# Editing a nanobody against a Devosia glyoxalase-family protein

The target is a glyoxalase/bleomycin resistance/dioxygenase family protein from Devosia.

Target sequence: MEETNPARFGIILKTENFAECVKFYRDVLSLGVWYQKPDLLCFHFGAESYLMVERGGVGSSQRKGSEANPVVLRFDVPDVDRAAERIAGLGVDVEVLRFEWGMIAIFSDPDGNPCEFKNADDPYFELP

Starting nanobody, numbered sequentially along the chain: EVQLVESGGGLVQAGGSLRLSCVASGIIKDIGAMAWYRQPPGNERDWVATIFDGTILYADSVKGRFTVSRDNAKNTLYLQMNSLEPEDTATYYCWDNRRKIWGQGTLVTVSS

A model of the two together, with the target as the first chain:
């Protein structure tokens, strides 16, 4: 039996709001750049994953709710409140939500794509 | 200013159903997350469910039995409670996360 066994996981964000999204992920979220070409910029997204922003999609400045886009870009961080405060200080509309299992901060990229910070110390990710 | 008013509470037998409403008064410019909490008699207020942008998260104790919905045109948040148990007896509160305001609460009593 041969399993897929991908070497890397990645998300490609195709957007007509390319310059805005590149600035957001690079400067606001401070993602490291893996490589770039004239019409794409590939960011590190954790240790073995990437987020590639590529020119040419259909963009939107309005938030794409779960009915329009069921995908959320989630960044597990050690301190959700601090991360949310930092990007709010850079002009991002961010809302912090608290639950019995932890907390998240929700926001959108400039293309209206759902993003969130999540507490990295979630016990469910610490199971063997 | 925005105010939240819950309604629909009452006495119901175990296994029954109730639907709670939370109507927001005033002008809502920034639609954010809204939530249901409940306070059992003599206890602290517990999280029940949160809705944001069509995504709904439930506490484990109510998952599968309670359903949240929101009608933004009517500024109304709903909580459909099915298969009610005596442990669901509580005052139920609506919470507007962006504005940090609570409603007055509506009492639900589930009898054996």
């Amino acid at each position: 039996m041969e399993e897929t066994n991908p070497a890397r996981f990645g998300i490609i964000l195709k957007t007509e709001n390319f310059a805005e999204c590149v600035k957001f992920y690079r400067d606001v979220l401070s993602l490291g750049v893996w490589y770039q070409k004239p019409d794409l910029l590939c960011f590190h997204f954790g240790a073995e994953s990437y987020l590639m922003v590529e020119r040419g999609g259909v963009g939107s400045s309005q938030r794409k709710g779960s009915e329009a886009n069921p995908v959320v870009l989630r960044f597990d961080v050690p301190d959700v409140d601090r991360a949310a405060e930092r990007i709010a200080g850079l002009g991002v509309d961010v809302e912090v939500l608290r639950f019995e299992w932890g907390m998240i901060a929700i926001f959108s990229d400039p293309d209206g794509n759902p993003c969130e910070f999540k507490n990295a110390d979630d016990p469910y990710f610490e199971l063997p | 200013e925005v105010q939240l008013v819950e309604s629909g509470g009452g006495l119901v037998q175990a296994g029954g159903s109730l639907r709670l409403s939370c109507v927001a008064s005033g002008i809502i410019k920034d639609i954010g997350a809204m939530a249901w909490y409940r306070q059992p008699p003599g206890n602290e207020r517990d999280w029940v469910a949160t809705i944001f942008d069509g995504t709904i998260l439930y506490a484990d104790s109510v998952k599968g039995r309670f359903t949240v919905s929101r009608d933004n045109a009517k500024n109304t948040l709903y909580l459909q409670m099915n298969s009610l148990e005596p442990e669901d007896t509580a005052t139920y509160y609506c919470w507007d996360n962006r504005r940090k305001i609570w409603g007055q609460g509506t009492l639900v009593t589930v009898s054996s």

Every structure and every effect on binding here is a computed prediction, not a measurement.

## Candidate 1

The first edit puts tyrosine in place of the nanobody's Asp53, a CDR2 residue that forms a salt bridge with the target's Arg63 and hydrogen-bonds to Ser66.

The candidate scores above the starting design and becomes the parent sequence. Tyr53 lies against the target's Arg63 and Ile106, and the backbones of Tyr53 and Gly54 both bond to its Ser66. These gains seem to outweigh losing the salt bridge and Leu57's contact with the target's Trp101.

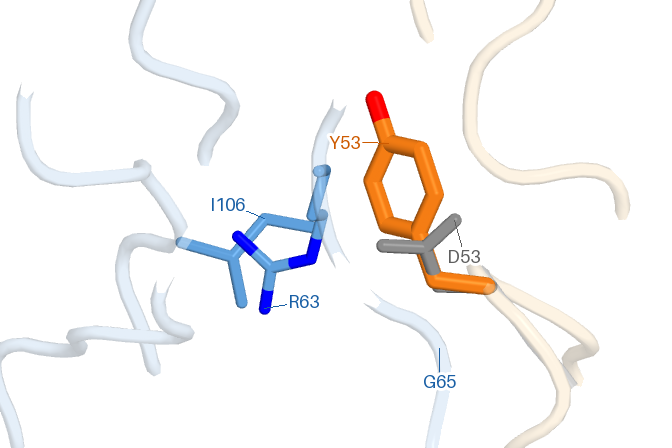
Tyrosine (orange) in place of Asp53 (gray), with the target's Arg63, Gly65 and Ile106 in blue. Each close-up shows one of several predicted models, with close polar atoms joined by dashes; the text counts only contacts that most of the models share.

## Candidate 2

Glutamine goes in place of Leu57 in CDR2, and tyrosine in place of Lys100 in CDR3. The leucine rests on the target's Phe99, while the lysine only grazes Val96.

This pair scores far below the parent sequence, with no reliable pose. A polar amide may suit Phe99 poorly, but either edit could be responsible.

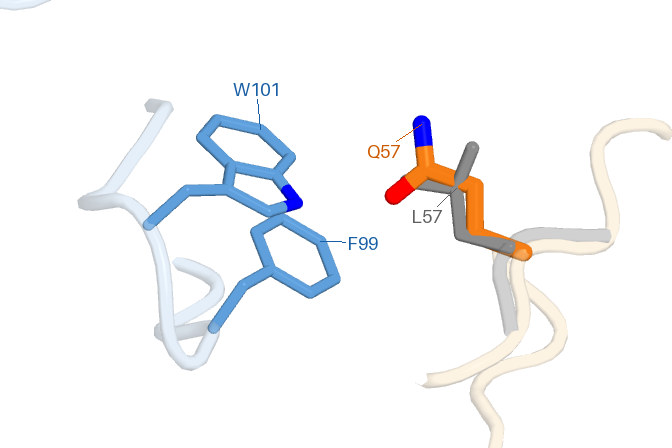
Glutamine in place of Leu57, overlaid on the parent's pose near the target's Phe99 and Trp101.

## Candidate 3

This candidate has tyrosine in place of Arg98, the CDR3 residue that forms salt bridges with the target's Asp93 and Glu95.

It scores far below the parent sequence, and its placement is uncertain. These two acidic side chains probably need a positive partner, which tyrosine cannot supply.

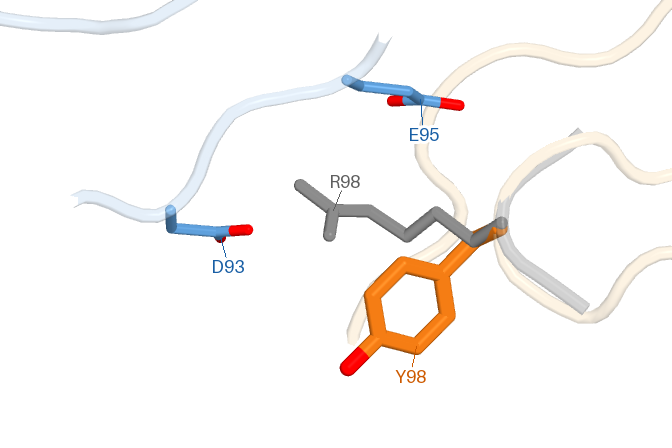
Tyrosine in place of Arg98, overlaid on the parent's pose near the target's Asp93 and Glu95.

## Candidate 4

Proline in place of Gly32 comes with isoleucine in place of Asn97. The CDR1 glycine brushes the target's Glu95. The CDR3 asparagine hydrogen-bonds to the target's Glu95 and Val96 backbone and touches Leu97.

The result is a score far below the parent sequence and no convincing pose. Isoleucine's side chain cannot hydrogen-bond, and proline restricts the backbone, so both are plausible causes.

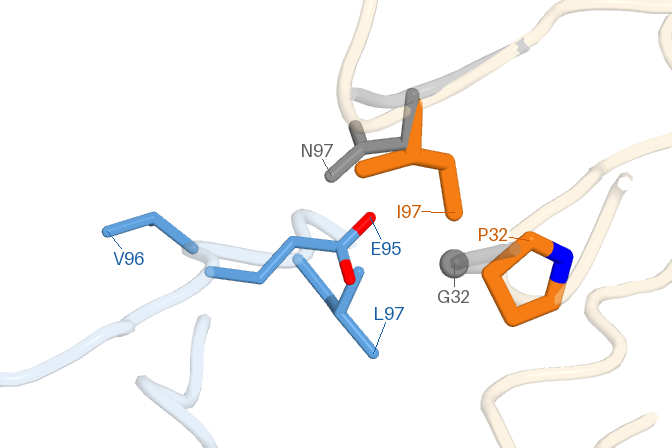
Isoleucine in place of Asn97 and proline in place of Gly32, overlaid on the parent's pose near the target's Glu95, Val96 and Leu97.

## Candidate 5

The edits are serine in place of Ala33 and leucine in place of Lys100. Ala33, in CDR1, sits against the target's Leu97 and makes a backbone hydrogen bond to Glu95. Lys100 lies at the fringe, by the target's Val96.

Together they score far below the parent sequence, without a dependable pose. A hydroxyl may be unwelcome beside Leu97, though the loss of the lysine could also matter.

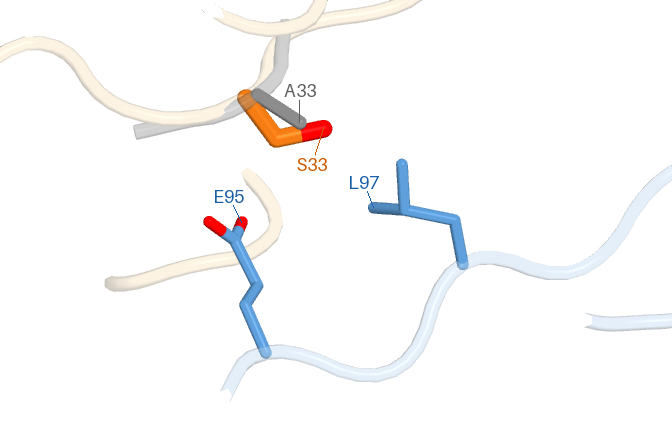
Serine in place of Ala33, overlaid on the parent's pose near the target's Glu95 and Leu97.

## Candidate 6

In CDR2, valine goes in place of Thr50, which touches the target's Phe99. Aspartate returns in place of Tyr53, which meets the target's Arg63, Ser66 and Ile106.

The candidate scores below the parent sequence. Val50 keeps the Phe99 contact and Asp53 regains its salt bridge, but the Ile106 contact and both bonds to Ser66 disappear. Given candidate 1, losing the tyrosine is the likelier cause.

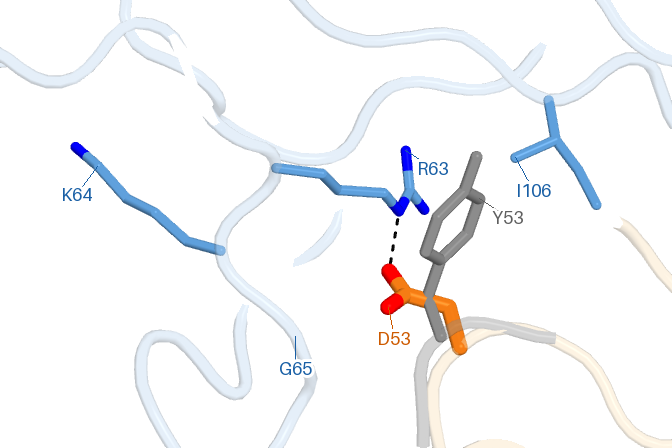
Aspartate in place of Tyr53, with the target's Arg63, Lys64, Gly65 and Ile106.

## Candidate 7

Here valine stands in place of Phe52, whose CDR2 ring nestles among the target's Leu97, Ile104 and Ile106.

Its score falls far below the parent sequence, and no pose is trustworthy. Valine is hydrophobic too, but probably too short to cover this patch on the target's strands.

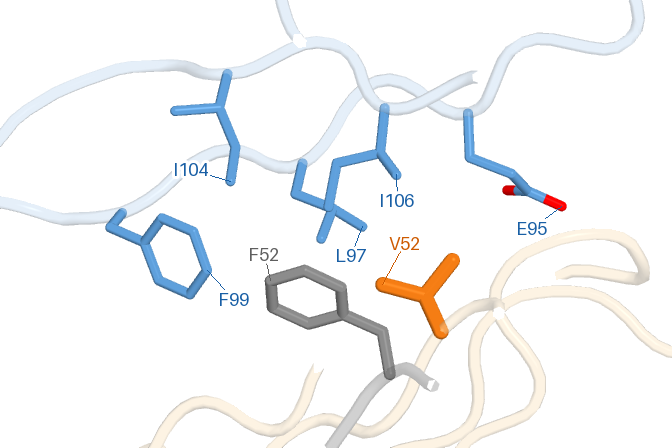
Valine in place of Phe52, with target residues including Leu97, Ile104 and Ile106.

## Candidate 8

This candidate combines valine in place of Thr50 with tyrosine in place of Leu57. Both original residues lean on the target's Phe99.

It scores far below the parent sequence, and the nanobody shifts. Tyr57 touches the target's Phe99, Trp101, Ile104 and Ile106 and hydrogen-bonds to Glu116, while Val50 adds Leu97. However, Phe52 leaves the target's Leu97 and Ile104, and Tyr53 trades its Ser66 bond for one to Asp93. The larger tyrosine may displace Phe52 from a more valuable seat, although the edits are not separated.

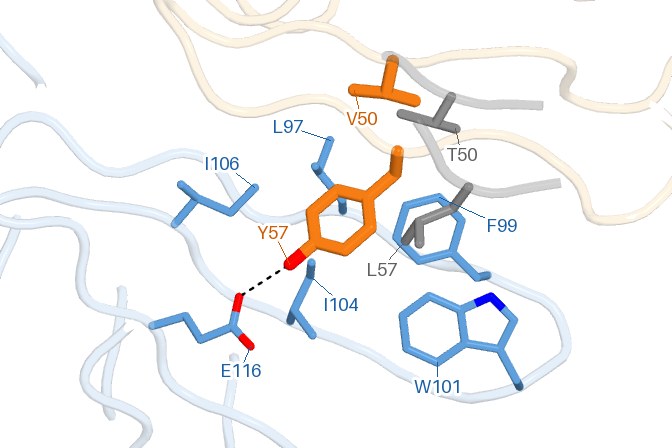
Tyrosine in place of Leu57 and valine in place of Thr50, with the target's Leu97, Phe99, Trp101, Ile104, Ile106 and Glu116.

## Candidate 9

Proline goes in place of both Ile31 and Tyr53. The CDR1 isoleucine has no stable target contact, whereas the tyrosine engages the target's Arg63, Ser66 and Ile106.

The two prolines score below the parent sequence. Pro31 also stays clear of the target, Pro53 keeps only Arg63, and Gly54 loses its bond to Ser66. These losses resemble those with aspartate, pointing to position 53 as the probable cause.

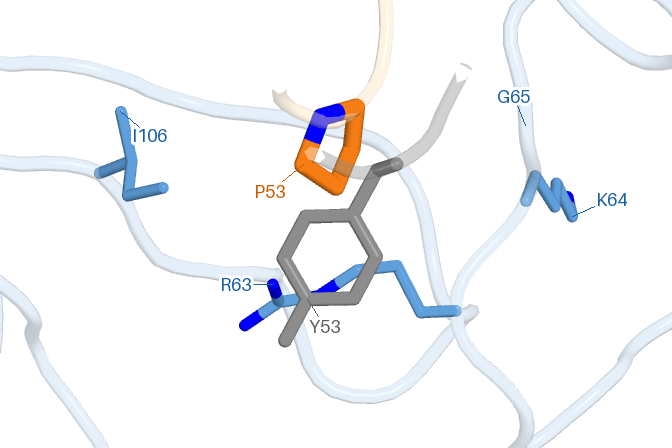
Proline in place of Tyr53, with the target's Arg63, Lys64, Gly65 and Ile106.

## Candidate 10

Arginine in place of Ala33 is paired with isoleucine in place of Leu57. The alanine meets the target's Glu95 and Leu97, and the leucine meets Phe99.

Scoring far below the parent sequence, the candidate has no credible pose. Arginine may be too long and polar for the space beside Leu97, but isoleucine's different branching could contribute.

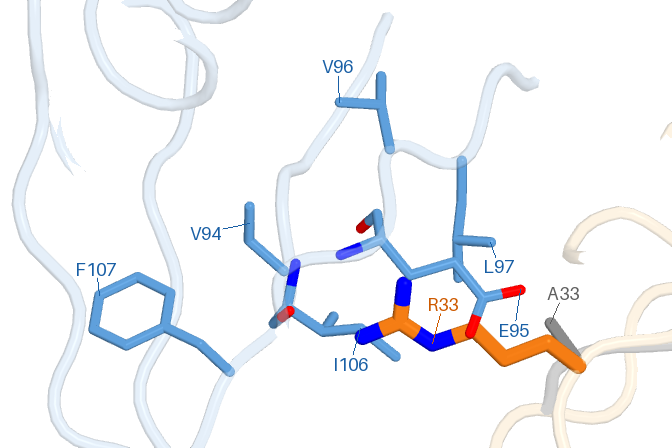
Arginine in place of Ala33, overlaid on the parent's pose near target residues including Glu95, Leu97 and Ile106.

## Candidate 11

The edits put serine in place of Gly54 and histidine in place of Asn97. The glycine's backbone bonds to the target's Ser66, and the asparagine bonds to Glu95 and Val96.

This combination scores far below the parent sequence and cannot be placed with confidence. Serine may disturb the CDR2 turn, or histidine may miss the asparagine's hydrogen-bond geometry.

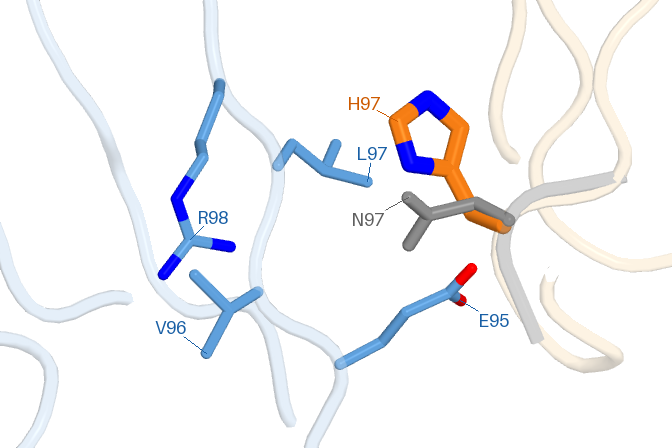
Histidine in place of Asn97, overlaid on the parent's pose near the target's Glu95, Val96, Leu97 and Arg98.

## Candidate 12

Phenylalanine goes in place of Ala59, a CDR2 residue in glancing contact with the target's Glu100.

The score is about level with the parent sequence, and the edit is not kept. Phe59 finds no lasting target contact, so its ring apparently adds nothing to the interface.

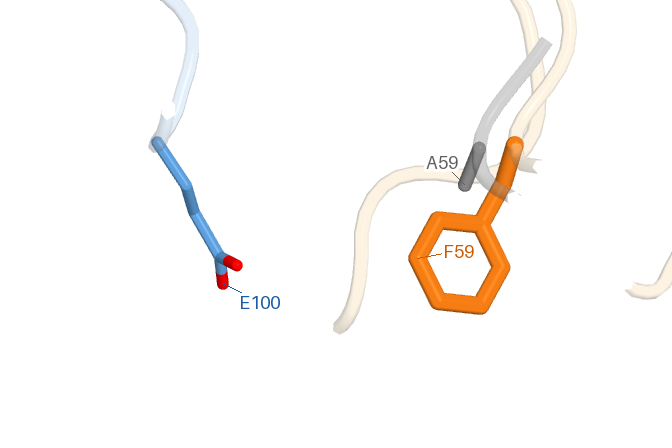
Phenylalanine in place of Ala59, with the target's Glu100.

## Candidate 13

The sole edit is serine in place of Gly32, which only skims the target's Glu95.

The candidate scores far below the parent sequence, with an unresolved pose. So faint a contact does not explain the drop. CDR1 may need a backbone shape that glycine adopts most easily, which would also fit candidate 4.

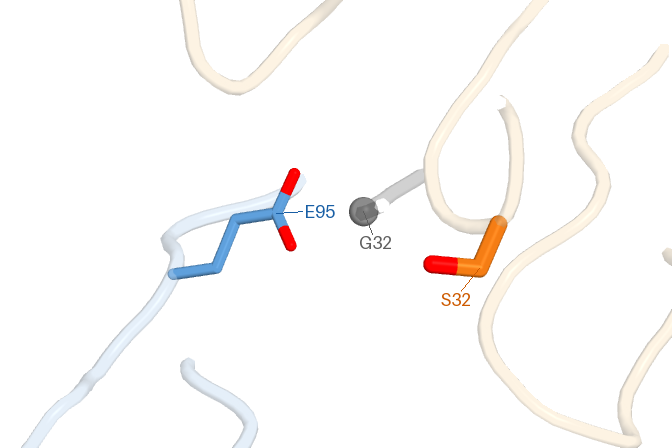
Serine in place of Gly32, overlaid on the parent's pose near the target's Glu95.

## Candidate 14

Histidine stands in place of Phe52, the ring that covers the target's Leu97, Ile104 and Ile106.

It scores far below the parent sequence and yields no reliable pose. Histidine is aromatic but smaller and more polar. Taken with valine, this suggests that the patch needs both bulk and hydrophobicity.

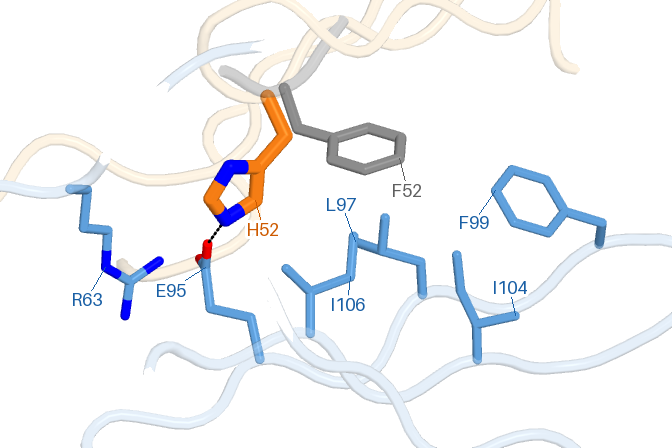
Histidine in place of Phe52, with target residues including Leu97, Ile104 and Ile106.

## Candidate 15

Proline in place of Ile31 is combined with phenylalanine in place of Thr55. The isoleucine makes no consistent target contact, and the CDR2 threonine just reaches the target's Ser66.

The pair scores above the parent sequence and replaces it, carrying both edits forward. Phe55 settles against the target's Ser66, Pro70, Val72 and Pro114. Pro31 remains out of contact, while the nanobody's Asp30 now approaches the like-charged target Asp93. Covering a largely nonpolar surface probably explains the gain, though an effect of proline on CDR1 is not excluded.

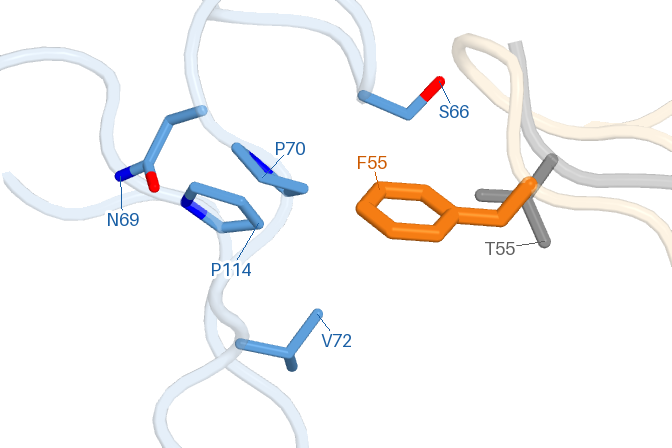
Phenylalanine in place of Thr55, with the target's Ser66, Asn69, Pro70, Val72 and Pro114.

## Candidate 16

This edit puts phenylalanine in place of Asn97, which hydrogen-bonds to the target's Glu95 and Val96 backbone and rests against Leu97.

The score drops far below the parent sequence, and the pose is uncertain. Alongside the paired isoleucine and histidine edits, this single edit suggests that the target's strand needs a compact hydrogen-bonding partner here.

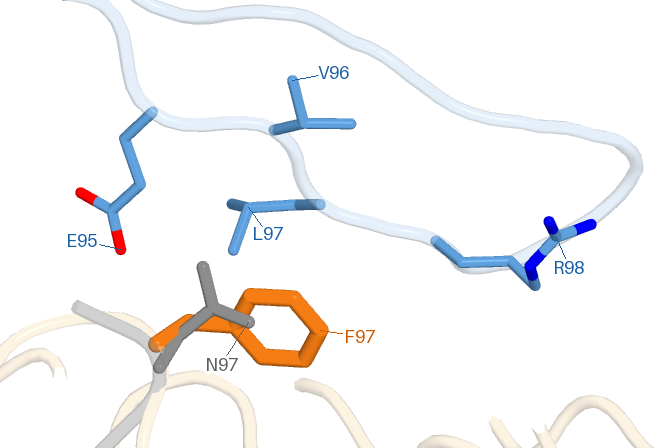
Phenylalanine in place of Asn97, overlaid on the parent's pose near the target's Glu95, Val96, Leu97 and Arg98.

## What the predictions favor

The best design is candidate 15, carrying Pro31, Tyr53 and Phe55. It scores far above the starting design, with a moderately confident predicted interface.

Final sequence: EVQLVESGGGLVQAGGSLRLSCVASGIIKDPGAMAWYRQPPGNERDWVATIFYGFILYADSVKGRFTVSRDNAKNTLYLQMNSLEPEDTATYYCWDNRRKIWGQGTLVTVSS

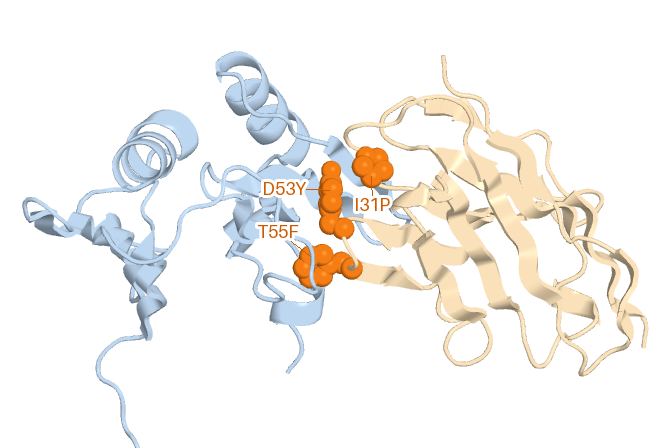
The final complex, with the target pale blue, the nanobody pale orange and the edited side chains as orange spheres.

The predictions favor aromatic CDR2 side chains over the target's nonpolar surfaces. Phe52 covers Leu97, Ile104 and Ile106, Tyr53 spans Arg63 and Ile106, and Phe55 reaches Pro70, Val72 and Pro114. The backbones of Tyr53 and Gly54 hold the target's Ser66, while Leu57 and the framework's Trp47 meet its Phe99.

The target's stretch from Asp93 to Val96 calls for polar partners, namely the positive charge of Arg98 and the small amide of Asn97. The nanobody's Gly32 is best retained. Ala33, Gly54, Leu57 and Lys100 also seem safer unchanged, though they are edited only in pairs.

The predictions argue against shrinking Phe52 or making it polar, putting rings at nanobody positions 97 or 98, and gaining contacts at the cost of dislodging Phe52.